Let us begin with a phenylalanine. It sat on a helix of our target, an ankyrin repeat domain-containing protein from Enterobacteriaceae, with asparagine-rich loops on one side and a helix bearing valines and glutamates on the other. Facing it was an 86-residue minibinder. Nothing here was tested at the bench: the structures and all effects on binding came from computation.

The target: MISRENNKNNLFRVKSKNGVLRCLKAGMDINMCNSKGQTALFTCNVPEAIQAMIDADIDIHHLDNDGNNALFYAQNVETVELLVSGDAANLLI

The starting binder: MREVDIESLPPFLKRQAELMIEAIVRLLERKLGRPIRYEVRVFRPPDSAAISVIVRDLESGESIEITAPGGDKTEEELDERERRLQ

Folding the sequences together gives this model.
Amino acid sequence: MISRENNKNNLFRVKSKNGVLRCLKAGMDINMCNSKGQTALFTCNVPEAIQAMIDADIDIHHLDNDGNNALFYAQNVETVELLVSGDAANLLI
Amino acid sequence: MREVDIESLPPFLKRQAELMIEAIVRLLERKLGRPIRYEVRVFRPPDSAAISVIVRDLESGESIEITAPGGDKTEEELDERERRLQ
């Protein structure tokens, strides 16, 4: 069985809290970026996975190559709520 | 930044503002322990995707502001982006 990577161990494709945790256990850098300069926080639309990333100290303030943060790309209210709450101070700047 | 009418925003920014408003309302209702009646103010520079939203509870006067920084995008570029999200 090749299932040690059976969740694909790809932060940019996680669909659950456990997916995030498995990627971290596999040694992935929570702040790794794709070719657009984006962390996984930018592309995830699953609230429990987003919360797990925040709990793992992902850089919420990171700006992609266009100068936008993850809040700019949020597609649902729960994501906006999590991003604002997870940044105790400063998505508001 | 200048105050703008939310109905005048390009569709992409209007959708983002609406998400931000709903998120603030939820946060204020949780903090205050009650439903709120509120007013909204929206601000932006004319040549940027940046947008700032303030929601204020009409009973207590308490408010939360969210700002989403954006790159230098025109209204036409934002409309094109919205079409691609369809």

That phenylalanine was target Phe72, and the binder met it with Phe12, Gln16 and Ala49. The binder's first helix also ran past target Val77, Val80, Glu81 and Val84, while its third strand and the following loop reached target Leu71, Asn69 and Asn68.

A script chose the replacements, all in the binder. We will compare each mutant with the template, meaning the best design up to that point.

## Mutant 1: positions 30 and 66

Arg30His with Ile66Met gave a much poorer predicted binder. In the template, Arg30 on the first helix formed a salt bridge with target Glu81, and Ile66 on the third strand rested against target Val84. The mutant could not be placed reliably. Histidine is shorter and mostly neutral, so it may have broken the bridge, though the flexible methionine could share the blame.

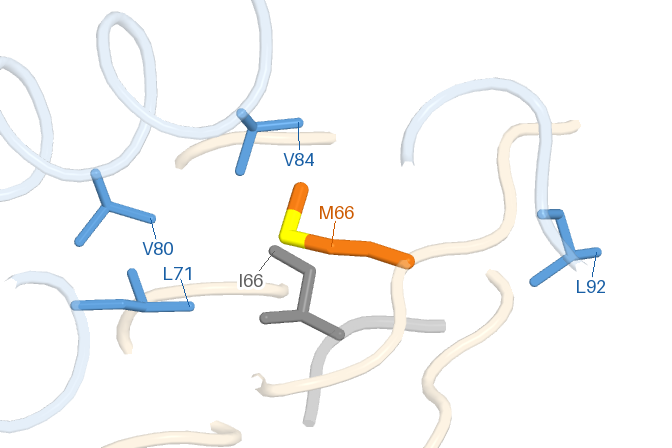
Ile66Met near target Leu71, Val80, Val84 and Leu92, with the old side chain gray, the new one orange and the target blue. Throughout, dashed lines are the polar contacts of just the one model drawn; the text counts only contacts that most of the models share.

## Mutant 2: positions 22 and 26

Predicted affinity decreased with Glu22His and Arg26Gly. His22 still touched target Val77, as the glutamate had. Gly26, however, gave up the arginine's contact with Val77 and its salt bridge to target Glu81, and glycine also tends to weaken helices. A new contact between binder Ile64 and target Leu91 apparently did not compensate.

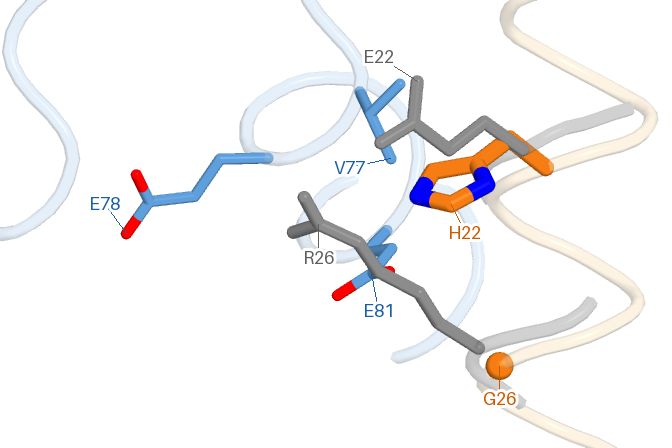
Arg26Gly and Glu22His beside target Val77, Glu78 and Glu81.

## Mutant 3: positions 26 and 66

Arg26Lys and Ile66Trp brought a predicted loss, with the binding arrangement left uncertain. Lysine kept the charge but perhaps not arginine's reach toward target Glu81. Tryptophan may have been too bulky where isoleucine had met target Val84.

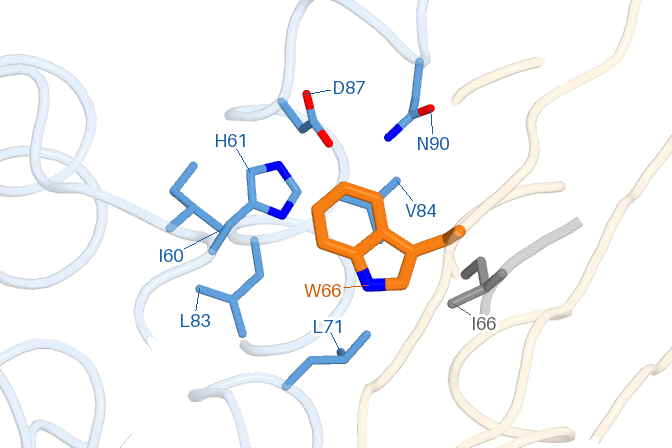
Ile66Trp among target residues including Leu71, Leu83 and Val84.

## Mutant 4: positions 49 and 65

With Ala49Gly and Glu65Leu, predicted affinity was essentially unchanged. Removing the methyl group at loop position 49 left only a faint touch on target Phe72. On the third strand, Leu65 reached target Ile93, where glutamate had made no lasting contact. These effects may have cancelled, or both been minor, and the template stayed.

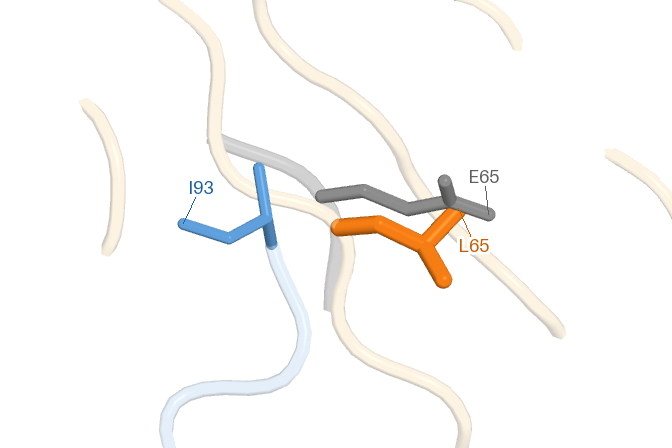
Glu65Leu next to target Ile93.

## Mutant 5: positions 27 and 30

The mutant carrying Leu27Phe and Arg30Ser was a poorer predicted binder. Leu27 had fitted against target Glu81 and Val84, where an aromatic ring might be cramped, and serine could not replace Arg30's salt bridge. With no dependable model of the complex, both explanations remained guesses.

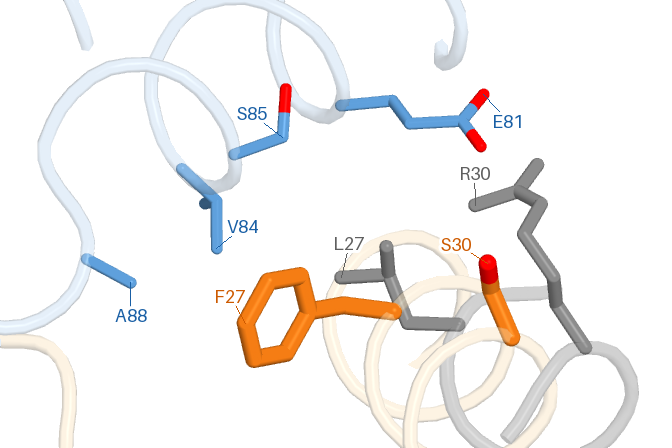
Leu27Phe and Arg30Ser opposite target Glu81, Val84, Ser85 and Ala88.

## Mutant 6: positions 19 and 23

A large predicted loss followed Leu19Gln and Ala23Arg. Along the first helix, Leu19 had lain against target Gln75 and Asn76, and Ala23 against target Val80 and Glu81. No convincing complex emerged. Alanine lets helices approach closely, so arginine probably lacked room, while glutamine made the neighbouring turn less hydrophobic.

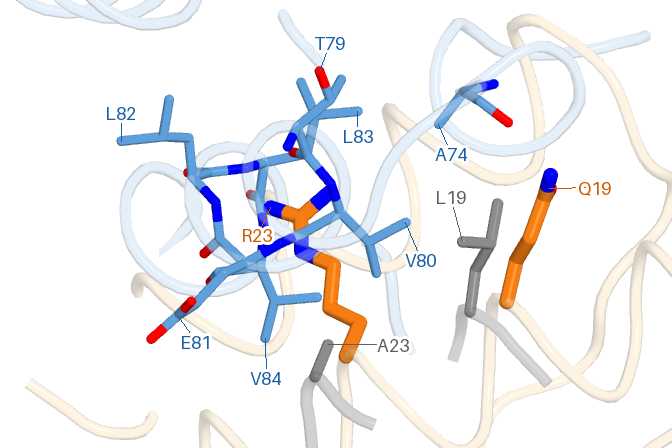
Leu19Gln and Ala23Arg, overlaid on the template's pose, near target Ala74, Val80, Glu81 and Val84.

## Mutant 7: positions 22 and 85

Glu22Tyr and Leu85Pro decreased predicted affinity sharply. Glu22 had touched target Val77, whereas Leu85, in the second helix, only grazed target Gln75. Those modest contacts hardly explained the result, and the mutant's placement was unclear. Proline might have disturbed the helix end, or tyrosine crowded the valine.

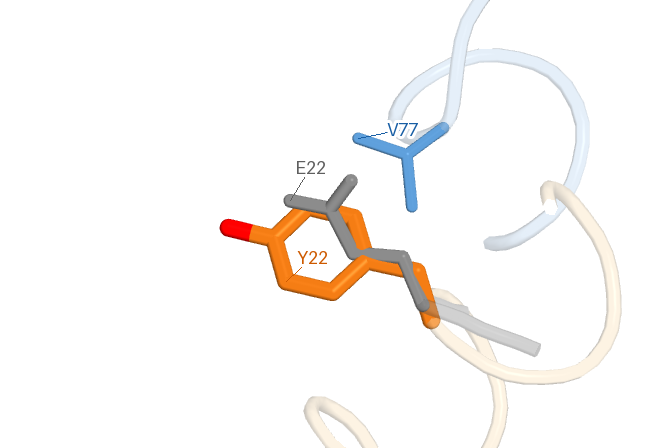
Glu22Tyr beside target Val77.

## Mutant 8: positions 22 and 67

Glu22Arg with Thr67Ser was about as good a predicted binder as the template, which was kept. Despite the reversed charge, Arg22 still leaned on target Val77, suggesting that the side chain's carbon stem mattered more than its tip. On the third strand, Ser67 brushed target Leu71 but lost threonine's marginal contacts with target Leu91 and Ile93.

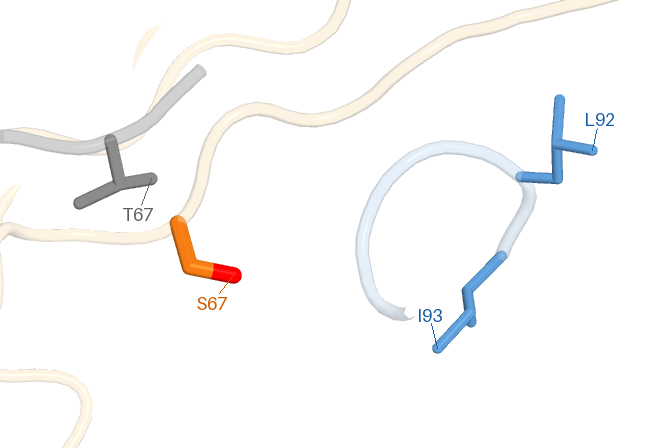
Thr67Ser near target Leu92 and Ile93.

## Mutant 9: positions 12 and 30

Next came Phe12Leu and Arg30Glu, and predicted affinity decreased. Phe12, on the first helix, had made an aromatic contact with target Phe72 that leucine could only partly imitate. Glu30 would offer a like charge to target Glu81, the arginine's former partner. Either could have mattered, as the mutant had no trustworthy docking position.

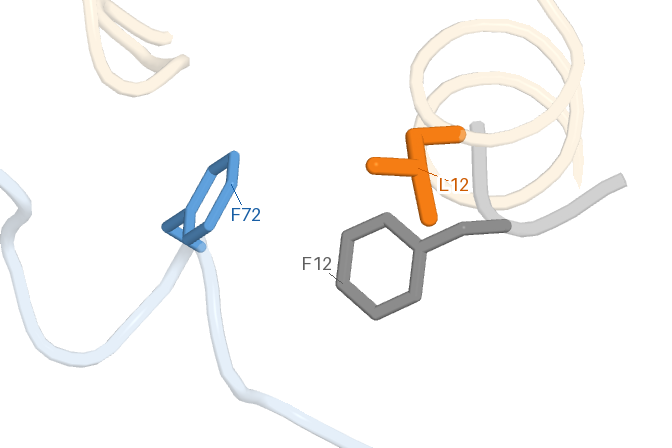
Phe12Leu beside target Phe72.

## Mutant 10: positions 26 and 71

Arg26Gln and Gly71Arg made a poorer predicted binder, with an unresolved binding geometry. Glutamine removed a positive charge that had paired with target Glu81. Gly71 had hydrogen-bonded through its backbone to target Asn68, possibly in a loop shape that a large side chain would disfavor.

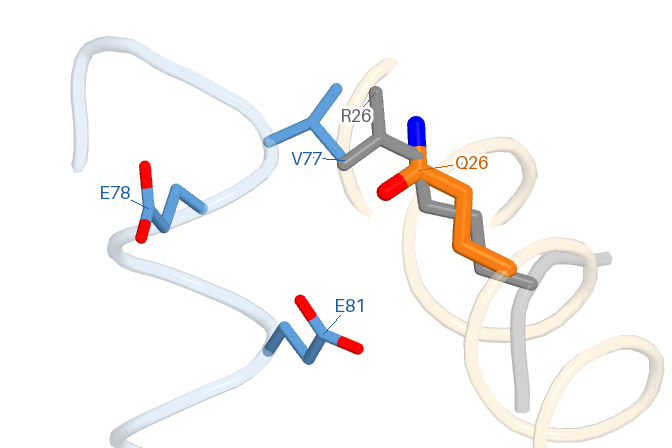
Arg26Gln facing target Val77, Glu78 and Glu81.

## Mutant 11: positions 22 and 26

For Glu22Lys with Arg26Tyr, the predicted loss was large, and the model found no secure placement. Both original residues had touched target Val77. Since position 22 had already tolerated a positive charge, suspicion fell mainly on Tyr26, a rigid ring unable to form the salt bridge with target Glu81.

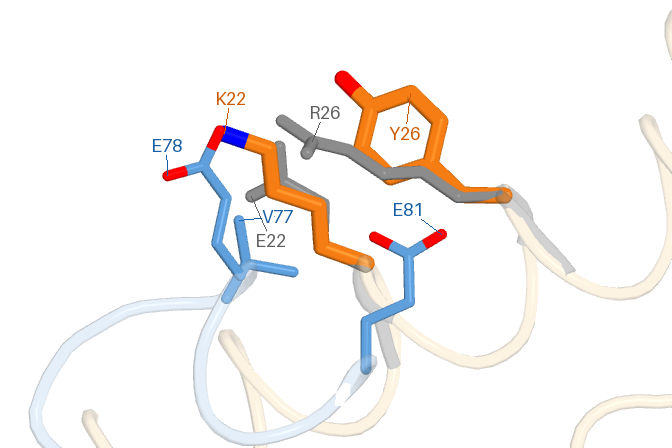
Arg26Tyr and Glu22Lys, superimposed on the template's pose, with target Val77, Glu78 and Glu81.

## Mutant 12: positions 49 and 67

Ala49Asp and Thr67Ile left predicted affinity about level. Asp49 maintained alanine's contact with target Phe72, and Ile67, like threonine, only skimmed target Leu71 and Ile93. The more hydrophobic side chain seemed to find little to bury itself against, and the template remained.

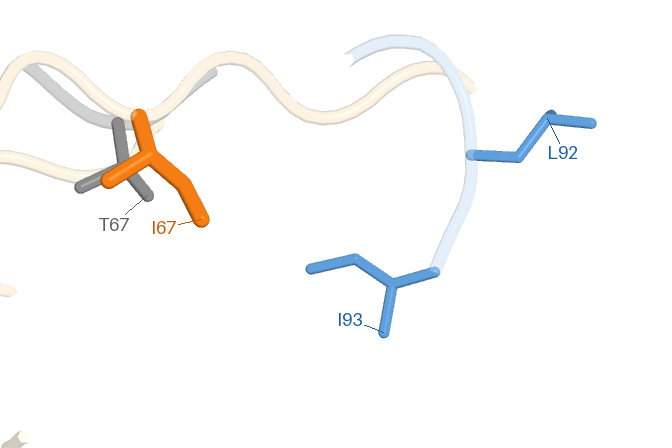
Thr67Ile alongside target Leu92 and Ile93.

## Mutant 13: positions 22 and 49

Glu22Met and Ala49Arg yielded neither a predicted gain nor a loss, so neither was adopted. Met22 preserved the contact with target Val77 and Arg49 that with target Phe72, while binder Glu65 picked up target Leu92. Position 49 had now accepted either charge, as we might expect at an exposed rim.

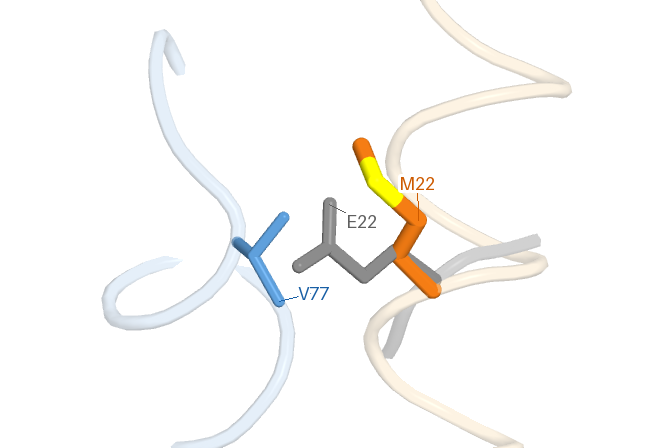
Glu22Met next to target Val77.

## Mutant 14: positions 69 and 73

Pro69Ile and Lys73Tyr produced a much better predicted binder. Both lay in the loop after the third strand. Pro69 had simply rested on target Asn69. Ile69 kept that contact, reached target Leu63, and hydrogen-bonded to Asn69 through its backbone, including a backbone-to-backbone link. Proline lacks an amide hydrogen, so replacing it plausibly allowed this pairing.

Lys73 had scarcely reached target Asp66, whereas the tyrosine hydrogen-bonded to target Asn68 and lay against both Asn68 and Phe72. We could not divide the credit, and both replacements entered the template.

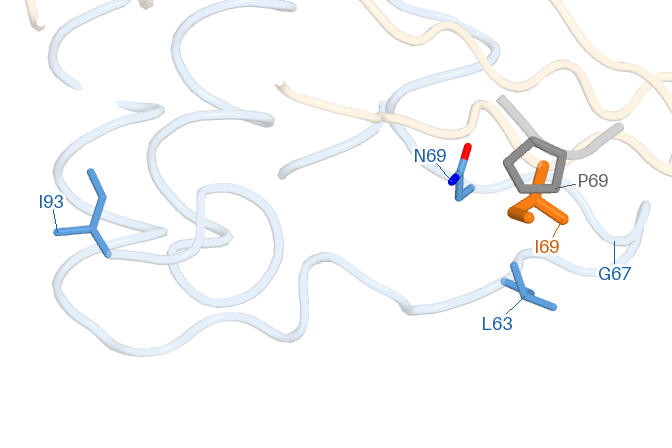
Pro69Ile with target Leu63, Gly67, Asn69 and Ile93.

## Mutant 15: positions 73 and 81

Predicted affinity increased with Tyr73Glu and Arg81Leu. Glu73 retained the hydrogen bond to target Asn68 and the contact with target Phe72, although it brought a like charge near target Asp66. On the second helix, Leu81 touched Phe72, as Arg81 by then did, and binder Ala68 now joined them. A more hydrophobic setting for the ring may have outweighed the repulsion. This mutant became the template.

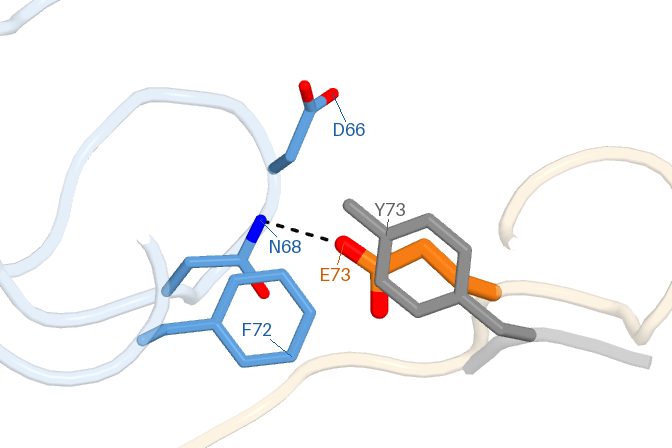
Tyr73Glu amid target Asp66, Asn68 and Phe72.

## Mutant 16: positions 16 and 47

Gln16Arg with Asp47Glu made no appreciable difference to predicted affinity. From the first helix, Gln16 had hydrogen-bonded to the backbone of target Phe72 and Ala74. Arg16 kept the bond to Ala74 and traded the other for a contact against Phe72. Loop position 47 stayed clear of the target, and the template was unchanged.

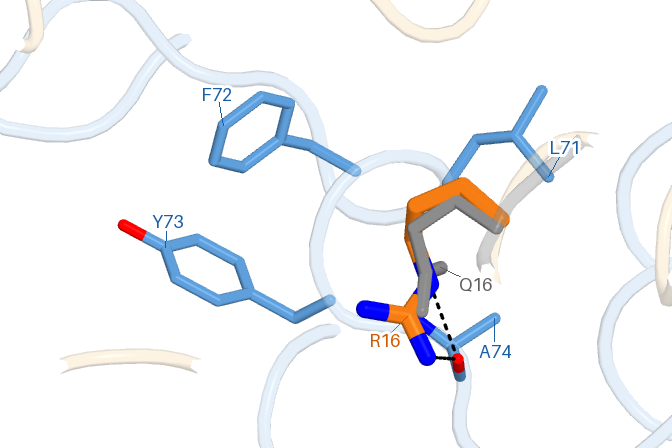
Gln16Arg near target Leu71, Phe72, Tyr73 and Ala74.

## Mutant 17: positions 16 and 50

Pairing Gln16Arg with Ala50Glu gave a predicted gain. This time Arg16 bonded to the backbone of both target Phe72 and Ala74 while also lying against Phe72. Loop position 50 had no stable target contact before or after. Glu50 might have acted indirectly, but the contacts did not reveal how, and we could not credit arginine alone. Both were carried forward.

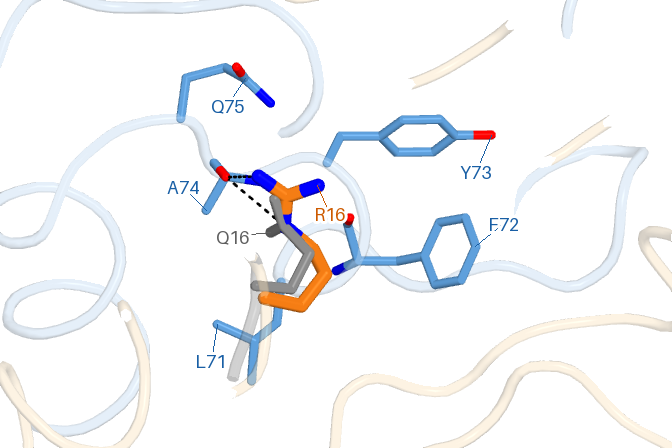
Gln16Arg with target Leu71, Phe72, Tyr73, Ala74 and Gln75.

## Mutant 18: positions 71 and 73

Gly71Ile and Glu73Gln resulted in a far poorer predicted binder. Ile71 touched target Gly67 but lost glycine's backbone hydrogen bond to target Asn68. Gln73 removed the like charge near target Asp66, yet also lost its bond to Asn68 and only brushed Phe72. The branched isoleucine may have pushed the whole loop out of position.

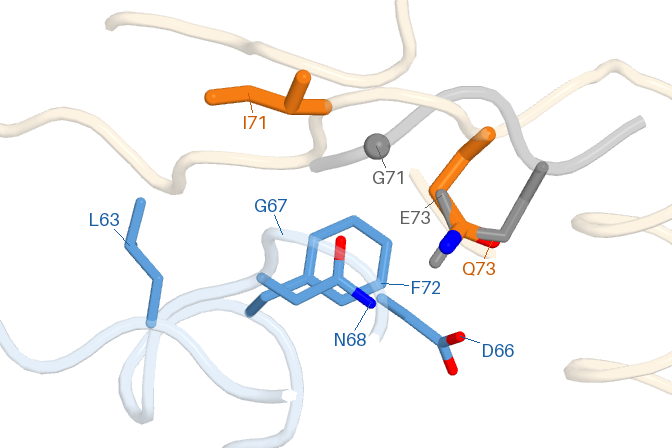
Glu73Gln and Gly71Ile by target Asp66, Gly67, Asn68 and Phe72.

## Mutant 19: positions 20 and 23

With Met20Leu and Ala23Phe, predicted affinity decreased steeply. Leu20 settled against target Leu71, which methionine had only grazed, and Phe23 extended alanine's contacts to target Val77 and Val84. But binder Arg26 no longer lay against target Glu81, and binder Leu27 lost both Glu81 and Val84. The ring probably wedged the helices apart, making its new contacts at its neighbours' expense.

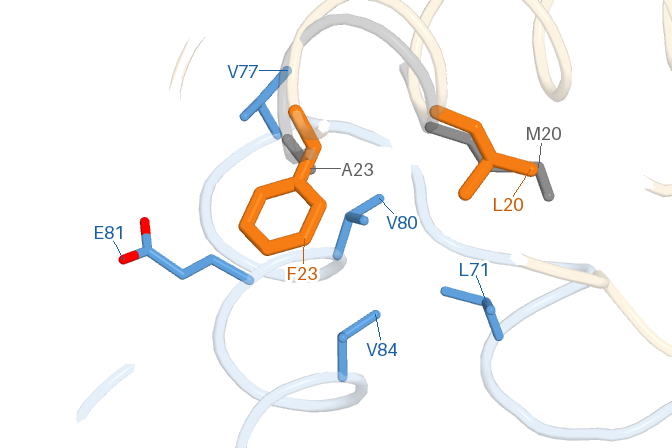
Ala23Phe and Met20Leu against target Leu71, Val77, Val80, Glu81 and Val84.

## What the target asked of a binder

The best design was mutant 17, a much better predicted binder than the start, with a confidently modelled interface. Its net replacements were Gln16Arg, Ala50Glu, Pro69Ile, Lys73Glu and Arg81Leu.

The final binder: MREVDIESLPPFLKRRAELMIEAIVRLLERKLGRPIRYEVRVFRPPDSAEISVIVRDLESGESIEITAIGGDETEEELDELERRLQ

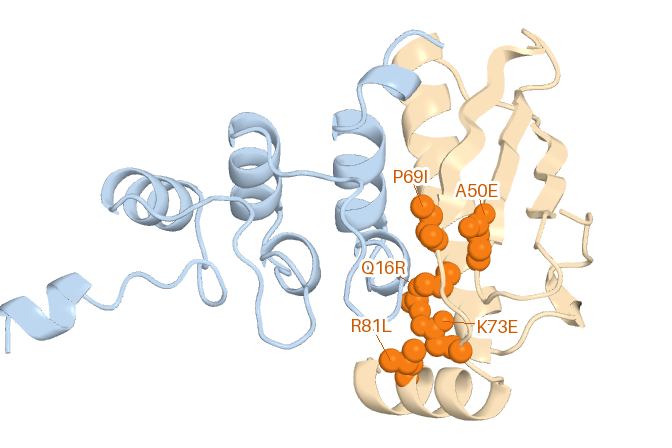
The final complex, with the target pale blue, the binder pale orange and the side chains changed from the start as orange spheres.

So what did the predictions favor, bearing in mind that replacements always came in pairs? Around target Phe72, they favored a largely hydrophobic enclosure from binder Phe12, Ala68 and Leu81, with a long hydrogen-bond donor at position 16. Against the target's asparagine loop, they favored a hydrophobic residue with a free backbone amide at 69, glycine at 71, and a side chain at 73 able to bond to target Asn68.

Along the target's valine and glutamate helix, they favored a small residue at binder position 23, with aliphatic side chains at 19, 27 and 66. Arginines suited positions 26 and 30, which finally paired with target Glu78 and Glu81 respectively. Binder positions 22, 49 and 67 accepted varied chemistry with little predicted effect.

The changes to avoid, on these predictions, were adding bulk at 23 or 71, putting large rings at 27 or 66, and removing either of those arginines. Every mutant that did so was a poorer predicted binder, even when it made new contacts.